Target, UPF0250 protein RI539_04200 from Spiribacter sp. (possibly one domain of it): MDQLNAHESGLTFPCDYPVKAMGRDNGELAETVWAIVTRHAPETPAHQLRTNQSSQGRYLSVTVTISAQSRDQLDAIYADLQSHQAVLATL

Starting nanobody, numbered sequentially along the chain: EVQLVESGGGLVQPGGSLRLSCAASGGTSGYVIMGWFRQAPGKEREFVAAIMIIFGDTAYADSVKGRFTISADNSKNTAYLQMNSLKPEDTAVYYCAKQERRKKPDWGQGTLVTVSS

The two are predicted to dock like this:
Amino acid sequence: MDQLNAHESGLTFPCDYPVKAMGRDNGELAETVWAIVTRHAPETPAHQLRTNQSSQGRYLSVTVTISAQSRDQLDAIYADLQSHQAVLATL
Amino acid sequence: EVQLVESGGGLVQPGGSLRLSCAASGGTSGYVIMGWFRQAPGKEREFVAAIMIIFGDTAYADSVKGRFTISADNSKNTAYLQMNSLKPEDTAVYYCAKQERRKKPDWGQGTLVTVSS
Repeated sequence: MDQLNAHESGLTFPCDYPVKAMGRDNGELAETVWAIVTRHAPETPAHQLRTNQSSQGRYLSVTVTISAQSRDQLDAIYADLQSHQAVLATL
Repeated sequence: EVQLVESGGGLVQPGGSLRLSCAASGGTSGYVIMGWFRQAPGKEREFVAAIMIIFGDTAYADSVKGRFTISADNSKNTAYLQMNSLKPEDTAVYYCAKQERRKKPDWGQGTLVTVSS
């Protein structure tokens, strides 16, 4: 097991899936995650981007809820997120 | 070196509850995800639940939503899985995992949960 990925859990597609990533709050993390996710899920509405800042303000959790069409789509999103230097962890 | 110790597994009747614990030692603090996977005989390992320790953000497999709750005690570096309304299909070896930033997960040895009448 290389990553902790919920999308391996027998999902029925299409489904709403909250893609989550975290990293340092560098002012650009949310836009970075958004760009990666919407490359694979371009119809995602902007209001599905949500952020949560750590209590000390050093880290950011970014959630983009998509209408996932397949496991391959989710796998591609998570691979791109996990390869990006700004992304410290995904869920 | 990170070590993970699971506890709380056992035999329970359908409709019952169990609480699993996963205590982590070693490694570093910070951007830790802790989670649970399970594997039944003859089946692939499947995701159950995970939590981003710093944020409290959680994710659940659809098959366990509403029945299982993952939580964490950051001061003890411990994650818990409260399993309610257990069903025979929940029977599996449950593995705890911990992922530090940008590293492969560390895995525990597993704890057996058997749900049988």

The site spans the target's N-terminal loop around Leu4, a strand surface that includes Met22, Tyr59 and Ser61, and the C-terminal stretch from His84 to Leu91. The nanobody meets it with all three CDRs and several framework residues. All structures and binding effects here are computed, and none is measured. Mutations are always in the binder, and each variant is compared with the parent sequence, the best design up to that point.

## Variant 1: Ile33Leu, Phe55Leu, Ala97Gly

Ile33 in CDR1 rests on target Leu4 and Ala89. Phe55 in CDR2 covers target Met22, Asn52 to Ser54, and Tyr59 to Ser61, while Ala97 in CDR3 grazes Leu4. The combination is computed to be strongly unfavorable, and no reliable pose emerges. Glycine may loosen the base of CDR3, though the three effects cannot be separated.

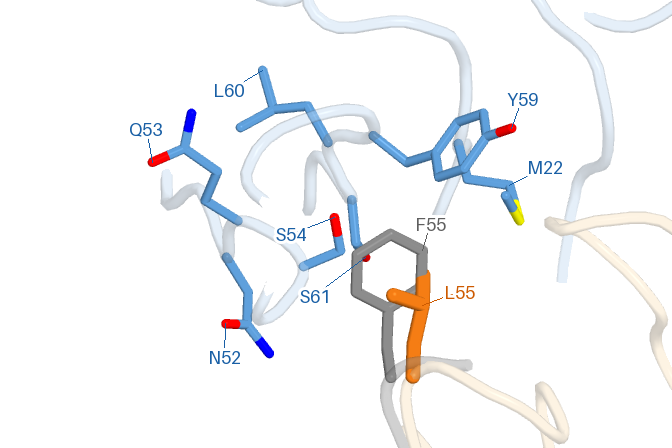
Phe55Leu overlaid on the parent pose near target Met22, Tyr59 and Ser61, with the old side chain gray, the new one orange and target residues blue. Here and below, any dashes link polar atoms that lie close in one sampled model; the text goes by what most predictions agree on, which may be fewer bonds.

## Variant 2: Ile33Leu, Phe55Leu, Arg101Ser

The same two leucines now come with a mutation of CDR3 Arg101, which lies against target Leu88 and close to the positively charged target Arg24. This set is computed to be strongly favorable and becomes the parent sequence.

Leu33 adds target Leu91 to its contacts. Leu55 covers much the same patch as phenylalanine, with a backbone hydrogen bond to target Asn52, and binder Ile54 gains contact with target Tyr59. Ser101 still touches Leu88, plausibly without the charge repulsion. Since variant 1 shares both leucines, the gap between the two variants comes from removing Arg101, keeping Ala97, or both.

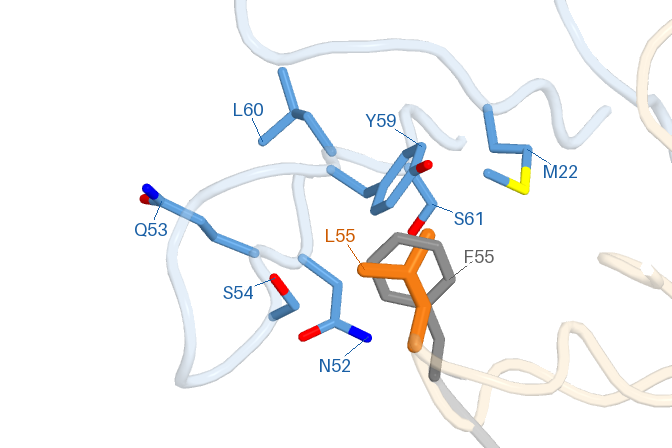
Phe55Leu among target Met22, Asn52, Tyr59 and Ser61.

## Variant 3: Met52Lys, Arg102Gly

Met52 in CDR2 lies across target Lys20, Ala21, Met22 and Leu91. Arg102 in CDR3 hydrogen-bonds to the backbone of target Gln82, His84 and Val87, and meets Leu88 through both packing and a backbone hydrogen bond. Replacing them is computed to be very unfavorable, leaving no trustworthy pose. Lysine would bring charge into a largely nonpolar patch beside Lys20, and glycine has no side chain to supply arginine's bonds.

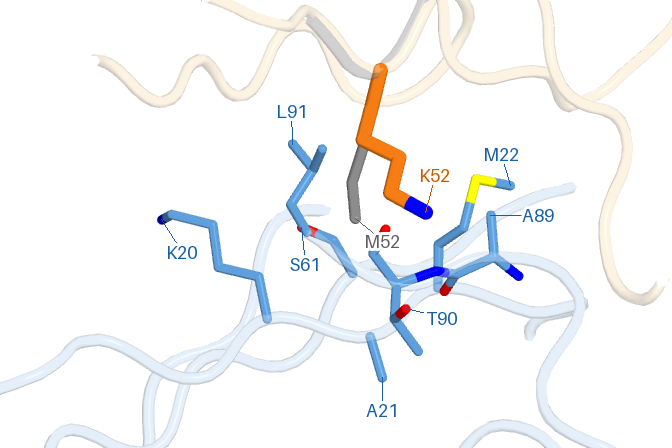
Met52Lys overlaid on the parent pose near target Lys20, Met22 and Leu91.

## Variant 4: Leu55Ser, Lys104Ser

Leu55 sits on the patch around target Met22 and Tyr59, whereas Lys104 in CDR3 only brushes target Asp2. The computed effect is heavily unfavorable, and the binder's placement becomes uncertain. Position 55 is the likelier cause, since serine is too small and polar to cover that surface.

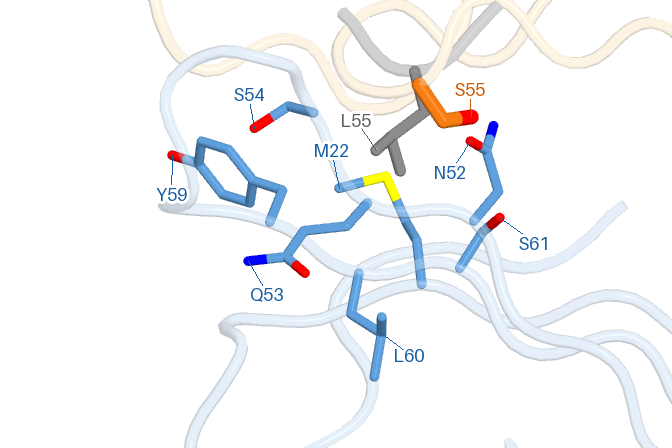
Leu55Ser overlaid on the parent pose near target Met22, Tyr59 and Ser61.

## Variant 5: Met52Asn, Asp57Thr

Met52 packs between target Met22 and Leu91. Nearby in CDR2, Asp57 forms a salt bridge with target Lys20 and hydrogen bonds with target Asn52 and Ser61. The pair is computed to be unfavorable by a wide margin, with no dependable pose. Asparagine probably gives up nonpolar packing, and neutral threonine cannot keep the salt bridge.

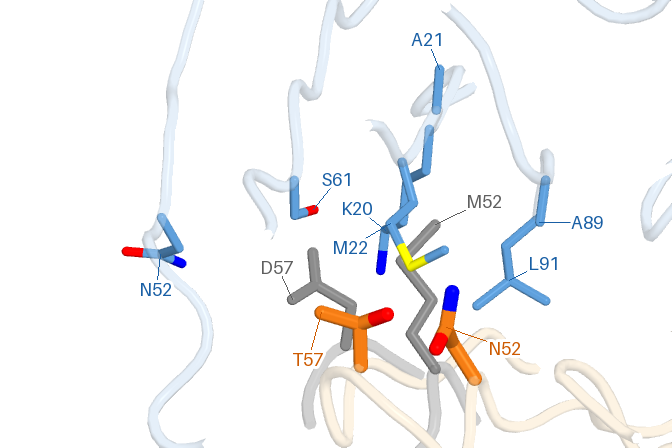
Met52Asn and Asp57Thr near target Lys20, Met22, Asn52 and Ser61.

## Variant 6: Ile51Phe, Leu55Tyr, Ala59Lys

All three are in CDR2. Ile51 makes no consistent target contact, Leu55 covers the Met22 patch, and Ala59 lightly touches target Ala6 and Leu91. Together the mutations are computed to be strongly unfavorable.

Tyr55 nevertheless hydrogen-bonds to the backbone of target Tyr59, Leu60 and Ser61. Lys59 bonds to target Tyr17 and Tyr78 and to the backbone of Pro18 and Leu91, while Phe51 stays off the target. These contacts do not explain the loss. Burying polar groups or crowding the loop with phenylalanine could be the cost.

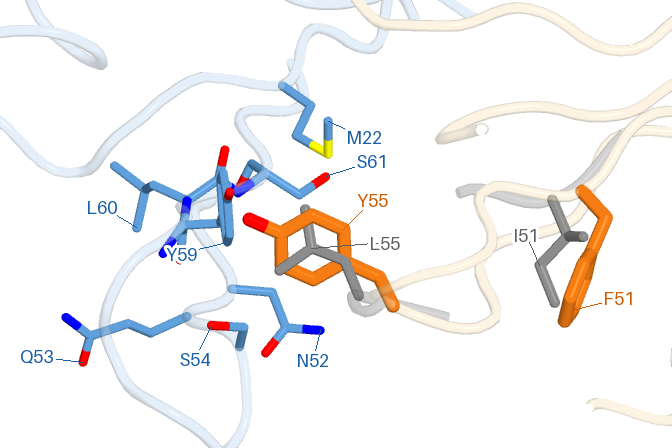
Leu55Tyr and Ile51Phe, shown with target Met22, Tyr59, Leu60 and Ser61.

## Variant 7: Thr58Ala, Lys104Leu

Both residues are peripheral, with CDR2 Thr58 grazing target Lys20 and Leu91, and Lys104 grazing Asp2. The result is computed to be very unfavorable. The binder adopts a different pose, with Ala58 bonding through its backbone to target Ser55 and Leu104 lying on target Arg71, Leu74 and Tyr78. An exposed leucine may encourage this competing arrangement.

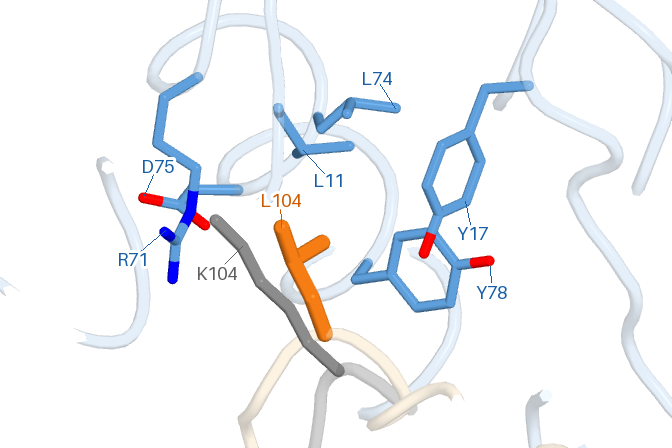
Lys104Leu near target Arg71, Leu74 and Tyr78, with the old binder overlaid on the new pose.

## Variant 8: Met52Arg, Leu55Ser, Ser101Trp

Met52 and Leu55 both contact target Met22, and Ser101 touches Leu88. This trio is computed to be deeply unfavorable and yields no convincing pose. Losing two hydrophobic CDR2 side chains could account for that, so little can be inferred about the tryptophan.

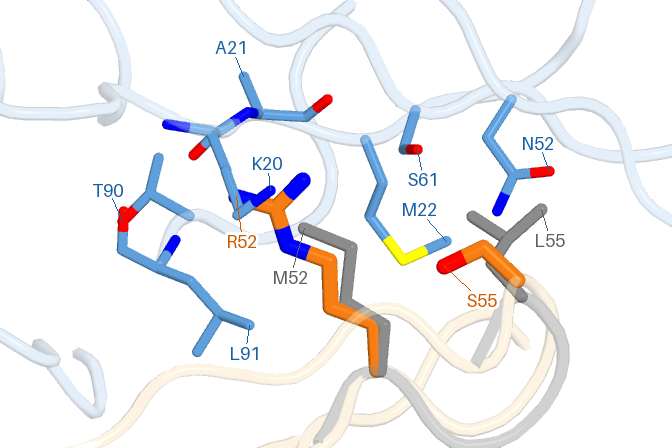
Met52Arg and Leu55Ser overlaid on the parent pose near target Lys20, Met22 and Ser61.

## Variant 9: Leu33Phe, Arg102Glu

Leu33 fits among target Leu4, Ala89 and Leu91, and Arg102 bonds to the target backbone at Gln82, His84 and Val87. A large unfavorable effect is computed, with no settled pose. Phenylalanine may be too wide for its space. Arginine presumably donates hydrogen bonds to carbonyl oxygens at the end of the target's helix, which glutamate would repel.

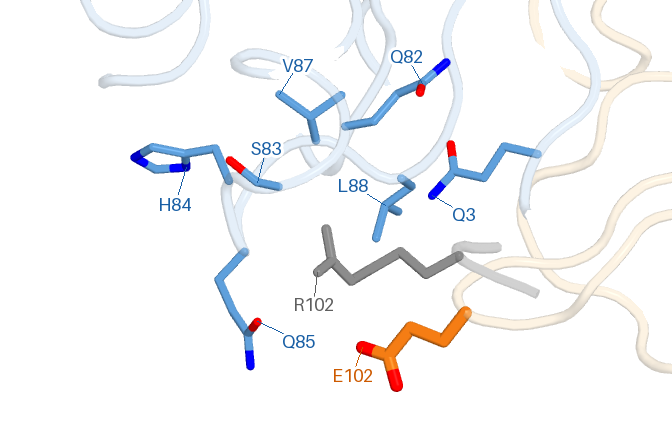
Arg102Glu overlaid on the parent pose near target Gln82, His84 and Val87.

## Variant 10: Gln99Tyr, Ser101Val, Arg102Asp

In CDR3, Gln99 lies against target Gln3 and Leu4 and bonds to the Leu4 backbone. Ser101 touches Leu88, and Arg102 holds the helix end. Mutating all three is computed to be strongly unfavorable.

Tyr99 stays on Leu4 but bonds to the Leu88 backbone instead, and Val101 remains on Leu88. Asp102 has no lasting target contact, and binder Pro105 leaves Gln3. The loss of arginine's network is the most evident explanation.

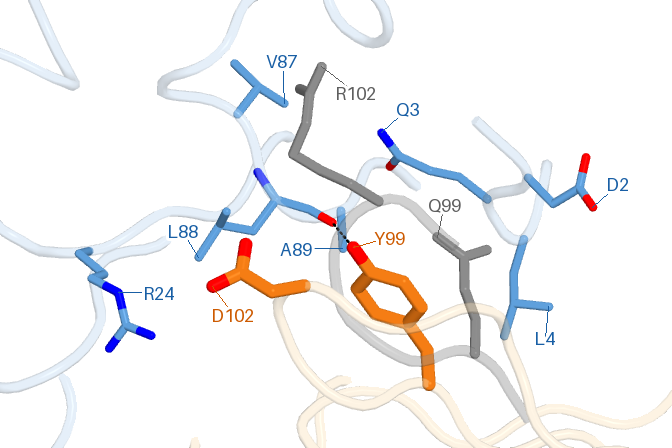
Gln99Tyr and Arg102Asp near target Gln3, Leu4, Val87 and Leu88.

## Variant 11: Met52Arg, Leu55Ser, Gln99Arg

Met52 and Leu55 cover the target's strands around Met22, while Gln99 contacts Gln3 and Leu4. The outcome is computed to be highly unfavorable, and the pose is unresolved. Variant 8 has the same CDR2 pair and the same result, which points to that pair more than to Arg99.

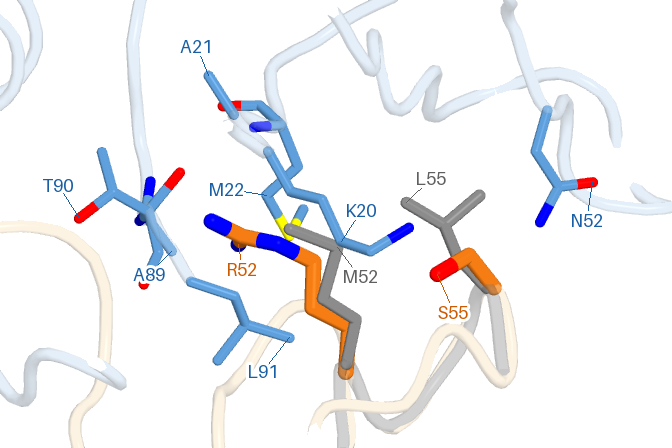
Met52Arg and Leu55Ser overlaid on the parent pose near target Lys20, Met22 and Leu91.

## Variant 12: Met52Tyr, Arg102Asp

Met52 spans target Lys20 to Met22 and Leu91, and Arg102 bonds to the backbone around His84. These mutations are computed to be very unfavorable, without a credible pose. Variant 10 keeps a pose with Asp102, so a rigid tyrosine may add trouble where flexible methionine fits.

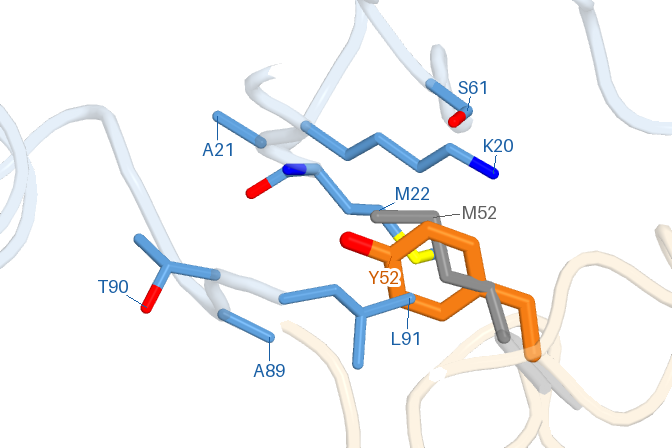
Met52Tyr near target Lys20, Met22 and Leu91.

## Variant 13: Val32Thr, Leu33Gln, Ala97Asp

Val32 in CDR1 touches target Met22, Leu33 contacts Leu4, Ala89 and Leu91, and Ala97 skims Leu4. The set is computed to be sharply unfavorable, and no clear pose remains. Three nonpolar residues turn polar at once, perhaps without finding hydrogen-bond partners. A charge at position 97, beside Leu4, could be especially costly.

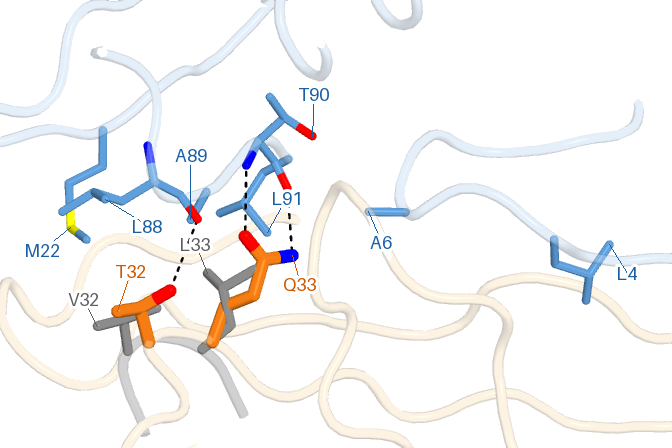
Leu33Gln and Val32Thr near target Leu4, Met22, Ala89 and Leu91.

## Variant 14: Leu33Lys, Ala50Leu

Leu33 rests on target Leu4, Ala89 and Leu91, and Ala50 in CDR2 only just reaches Leu91. This pair is computed to be favorable, and it becomes the new parent sequence.

Lys33 keeps the Leu4 contact and hydrogen-bonds to target Gln3 and the backbone of Leu4 and Thr90. Leu50 packs against target Leu4, Asn5, Ala6 and Leu91. Binder Gln99 and Ser101 gain bonds to the backbone of Asp2 and Leu88 respectively, and Ile54 reaches Met22, while Leu55 loses Gln53 and Pro105 loses Gln3.

Leu50 seems to take over nonpolar packing while lysine's long side chain finds polar partners on both ends of the target chain. Neither mutation is tested alone, so they share the credit.

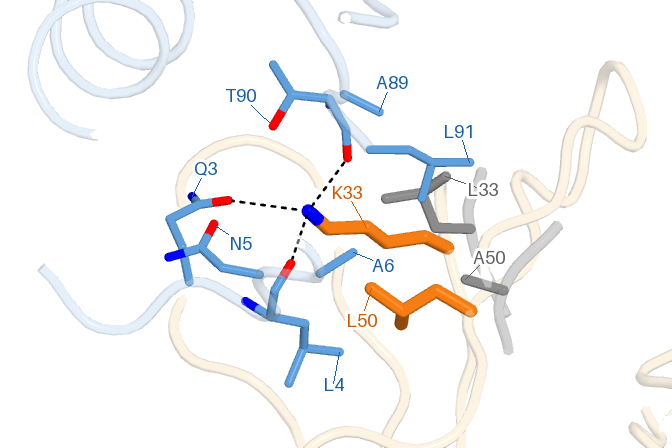
Leu33Lys and Ala50Leu among target Gln3, Leu4, Ala6, Thr90 and Leu91.

## Variant 15: Lys33Asn, Met52Arg

Lys33 links target Gln3, Leu4 and Thr90, and Met52 now packs against Lys20 to Met22 and Ala89 to Leu91. The change is computed to be strongly unfavorable, with no reliable placement. Asparagine is probably too short to make lysine's bonds, and arginine puts positive charge beside Lys20.

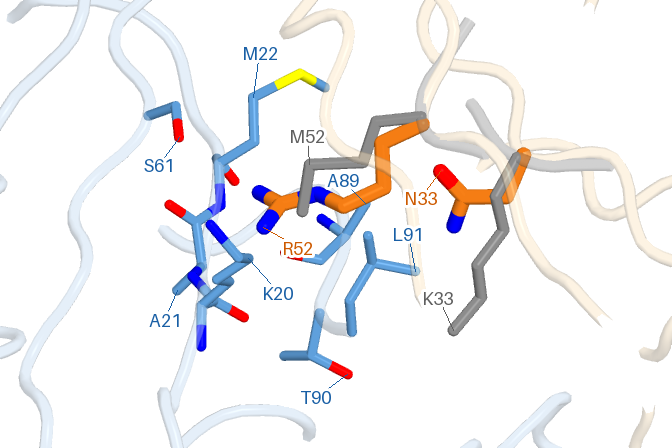
Met52Arg and Lys33Asn overlaid on the parent pose near target Lys20, Met22 and Thr90.

## Variant 16: Ser101Trp, Arg102Gly

Ser101 touches target Leu88 and bonds to its backbone. Arg102 touches Gln85 and bonds to the backbone of Gln82, His84 and Val87. Their replacement is computed to be heavily unfavorable. Trp101 contacts Leu88 without the hydrogen bond, Gly102 has no stable contact, and binder Leu50 slips off Ala6. Added bulk apparently cannot make up for the missing bonds.

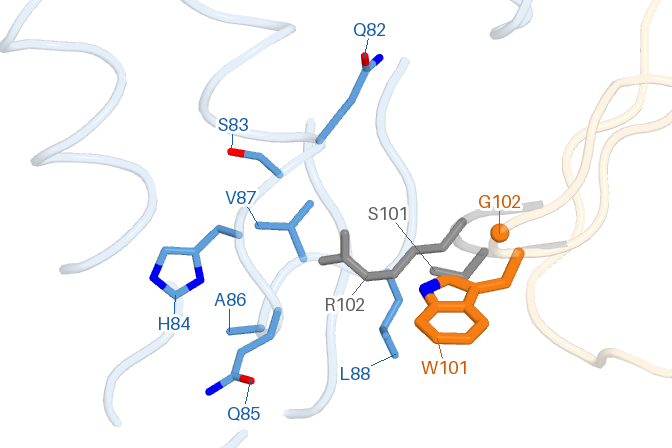
Arg102Gly and Ser101Trp near target Gln82, His84, Val87 and Leu88.

## Variant 17: Thr58Tyr, Ser101Asp

Thr58 is at the fringe of target Lys20 and Leu91, and Ser101 bonds to the Leu88 backbone. The computed effect is large and unfavorable.

Tyr58 stays at the fringe, and Asp101 touches Leu88 but loses the bond, possibly because a carboxylate cannot donate one as serine does. Binder Tyr31 gains target Met22, but Val32 loses Ala89, Leu50 loses Ala6 and Met52 loses Lys20, suggesting a small shift across the interface.

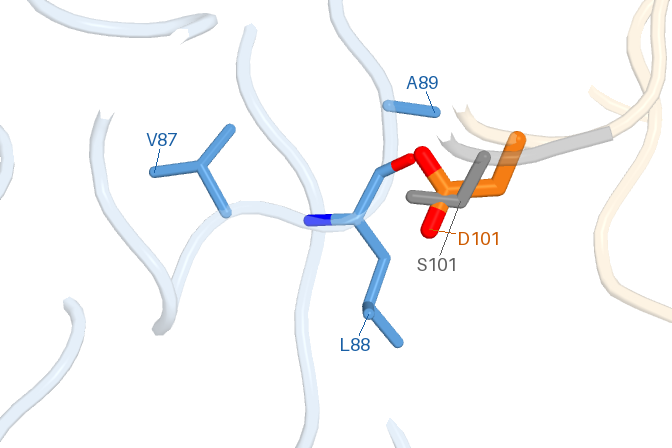
Ser101Asp beside target Val87, Leu88 and Ala89.

## What the predictions favor

The best design overall is variant 14, which differs from the start by Ile33Lys, Ala50Leu, Phe55Leu and Arg101Ser. It is predicted to be far more favorable than the starting nanobody, with moderate confidence in the modelled interface.

Final sequence: EVQLVESGGGLVQPGGSLRLSCAASGGTSGYVKMGWFRQAPGKEREFVALIMIILGDTAYADSVKGRFTISADNSKNTAYLQMNSLKPEDTAVYYCAKQESRKKPDWGQGTLVTVSS

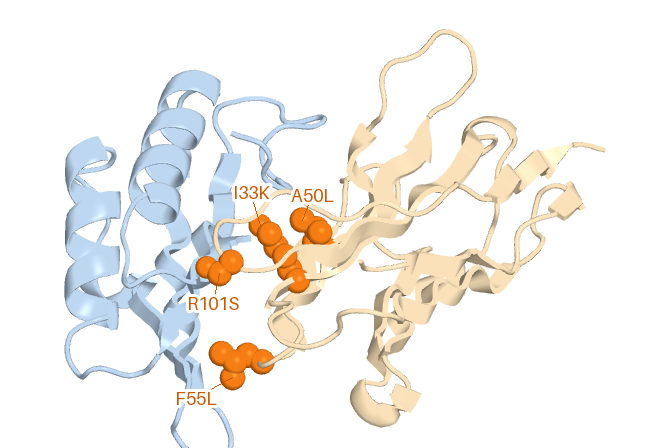
The final complex, with the target pale blue, the binder pale orange and side chains that differ from the start as orange spheres.

The predictions favor a hydrophobic CDR2 surface: Met52 and Leu55 over the target's strands around Met22, and Leu50 between target Leu4 and Leu91. Binder Phe37, Ala97, Pro105 and Trp107 also cover Leu4. Polar residues do best with specific partners, namely Lys33 bridging the target's two ends, Asp57 at Lys20, Gln99 on the N-terminal backbone, a small neutral Ser101 at Leu88, and Arg102 at the helix end.

Every variant has several mutations, so the cautions for single positions are inferences. The predictions argue against replacing Met52 with a charged, polar or aromatic residue, shrinking position 55 to serine, putting glycine or aspartate at 97, or swapping Arg102 for glycine or an acid. They also discourage a charge at 101 and an exposed hydrophobic residue at 104.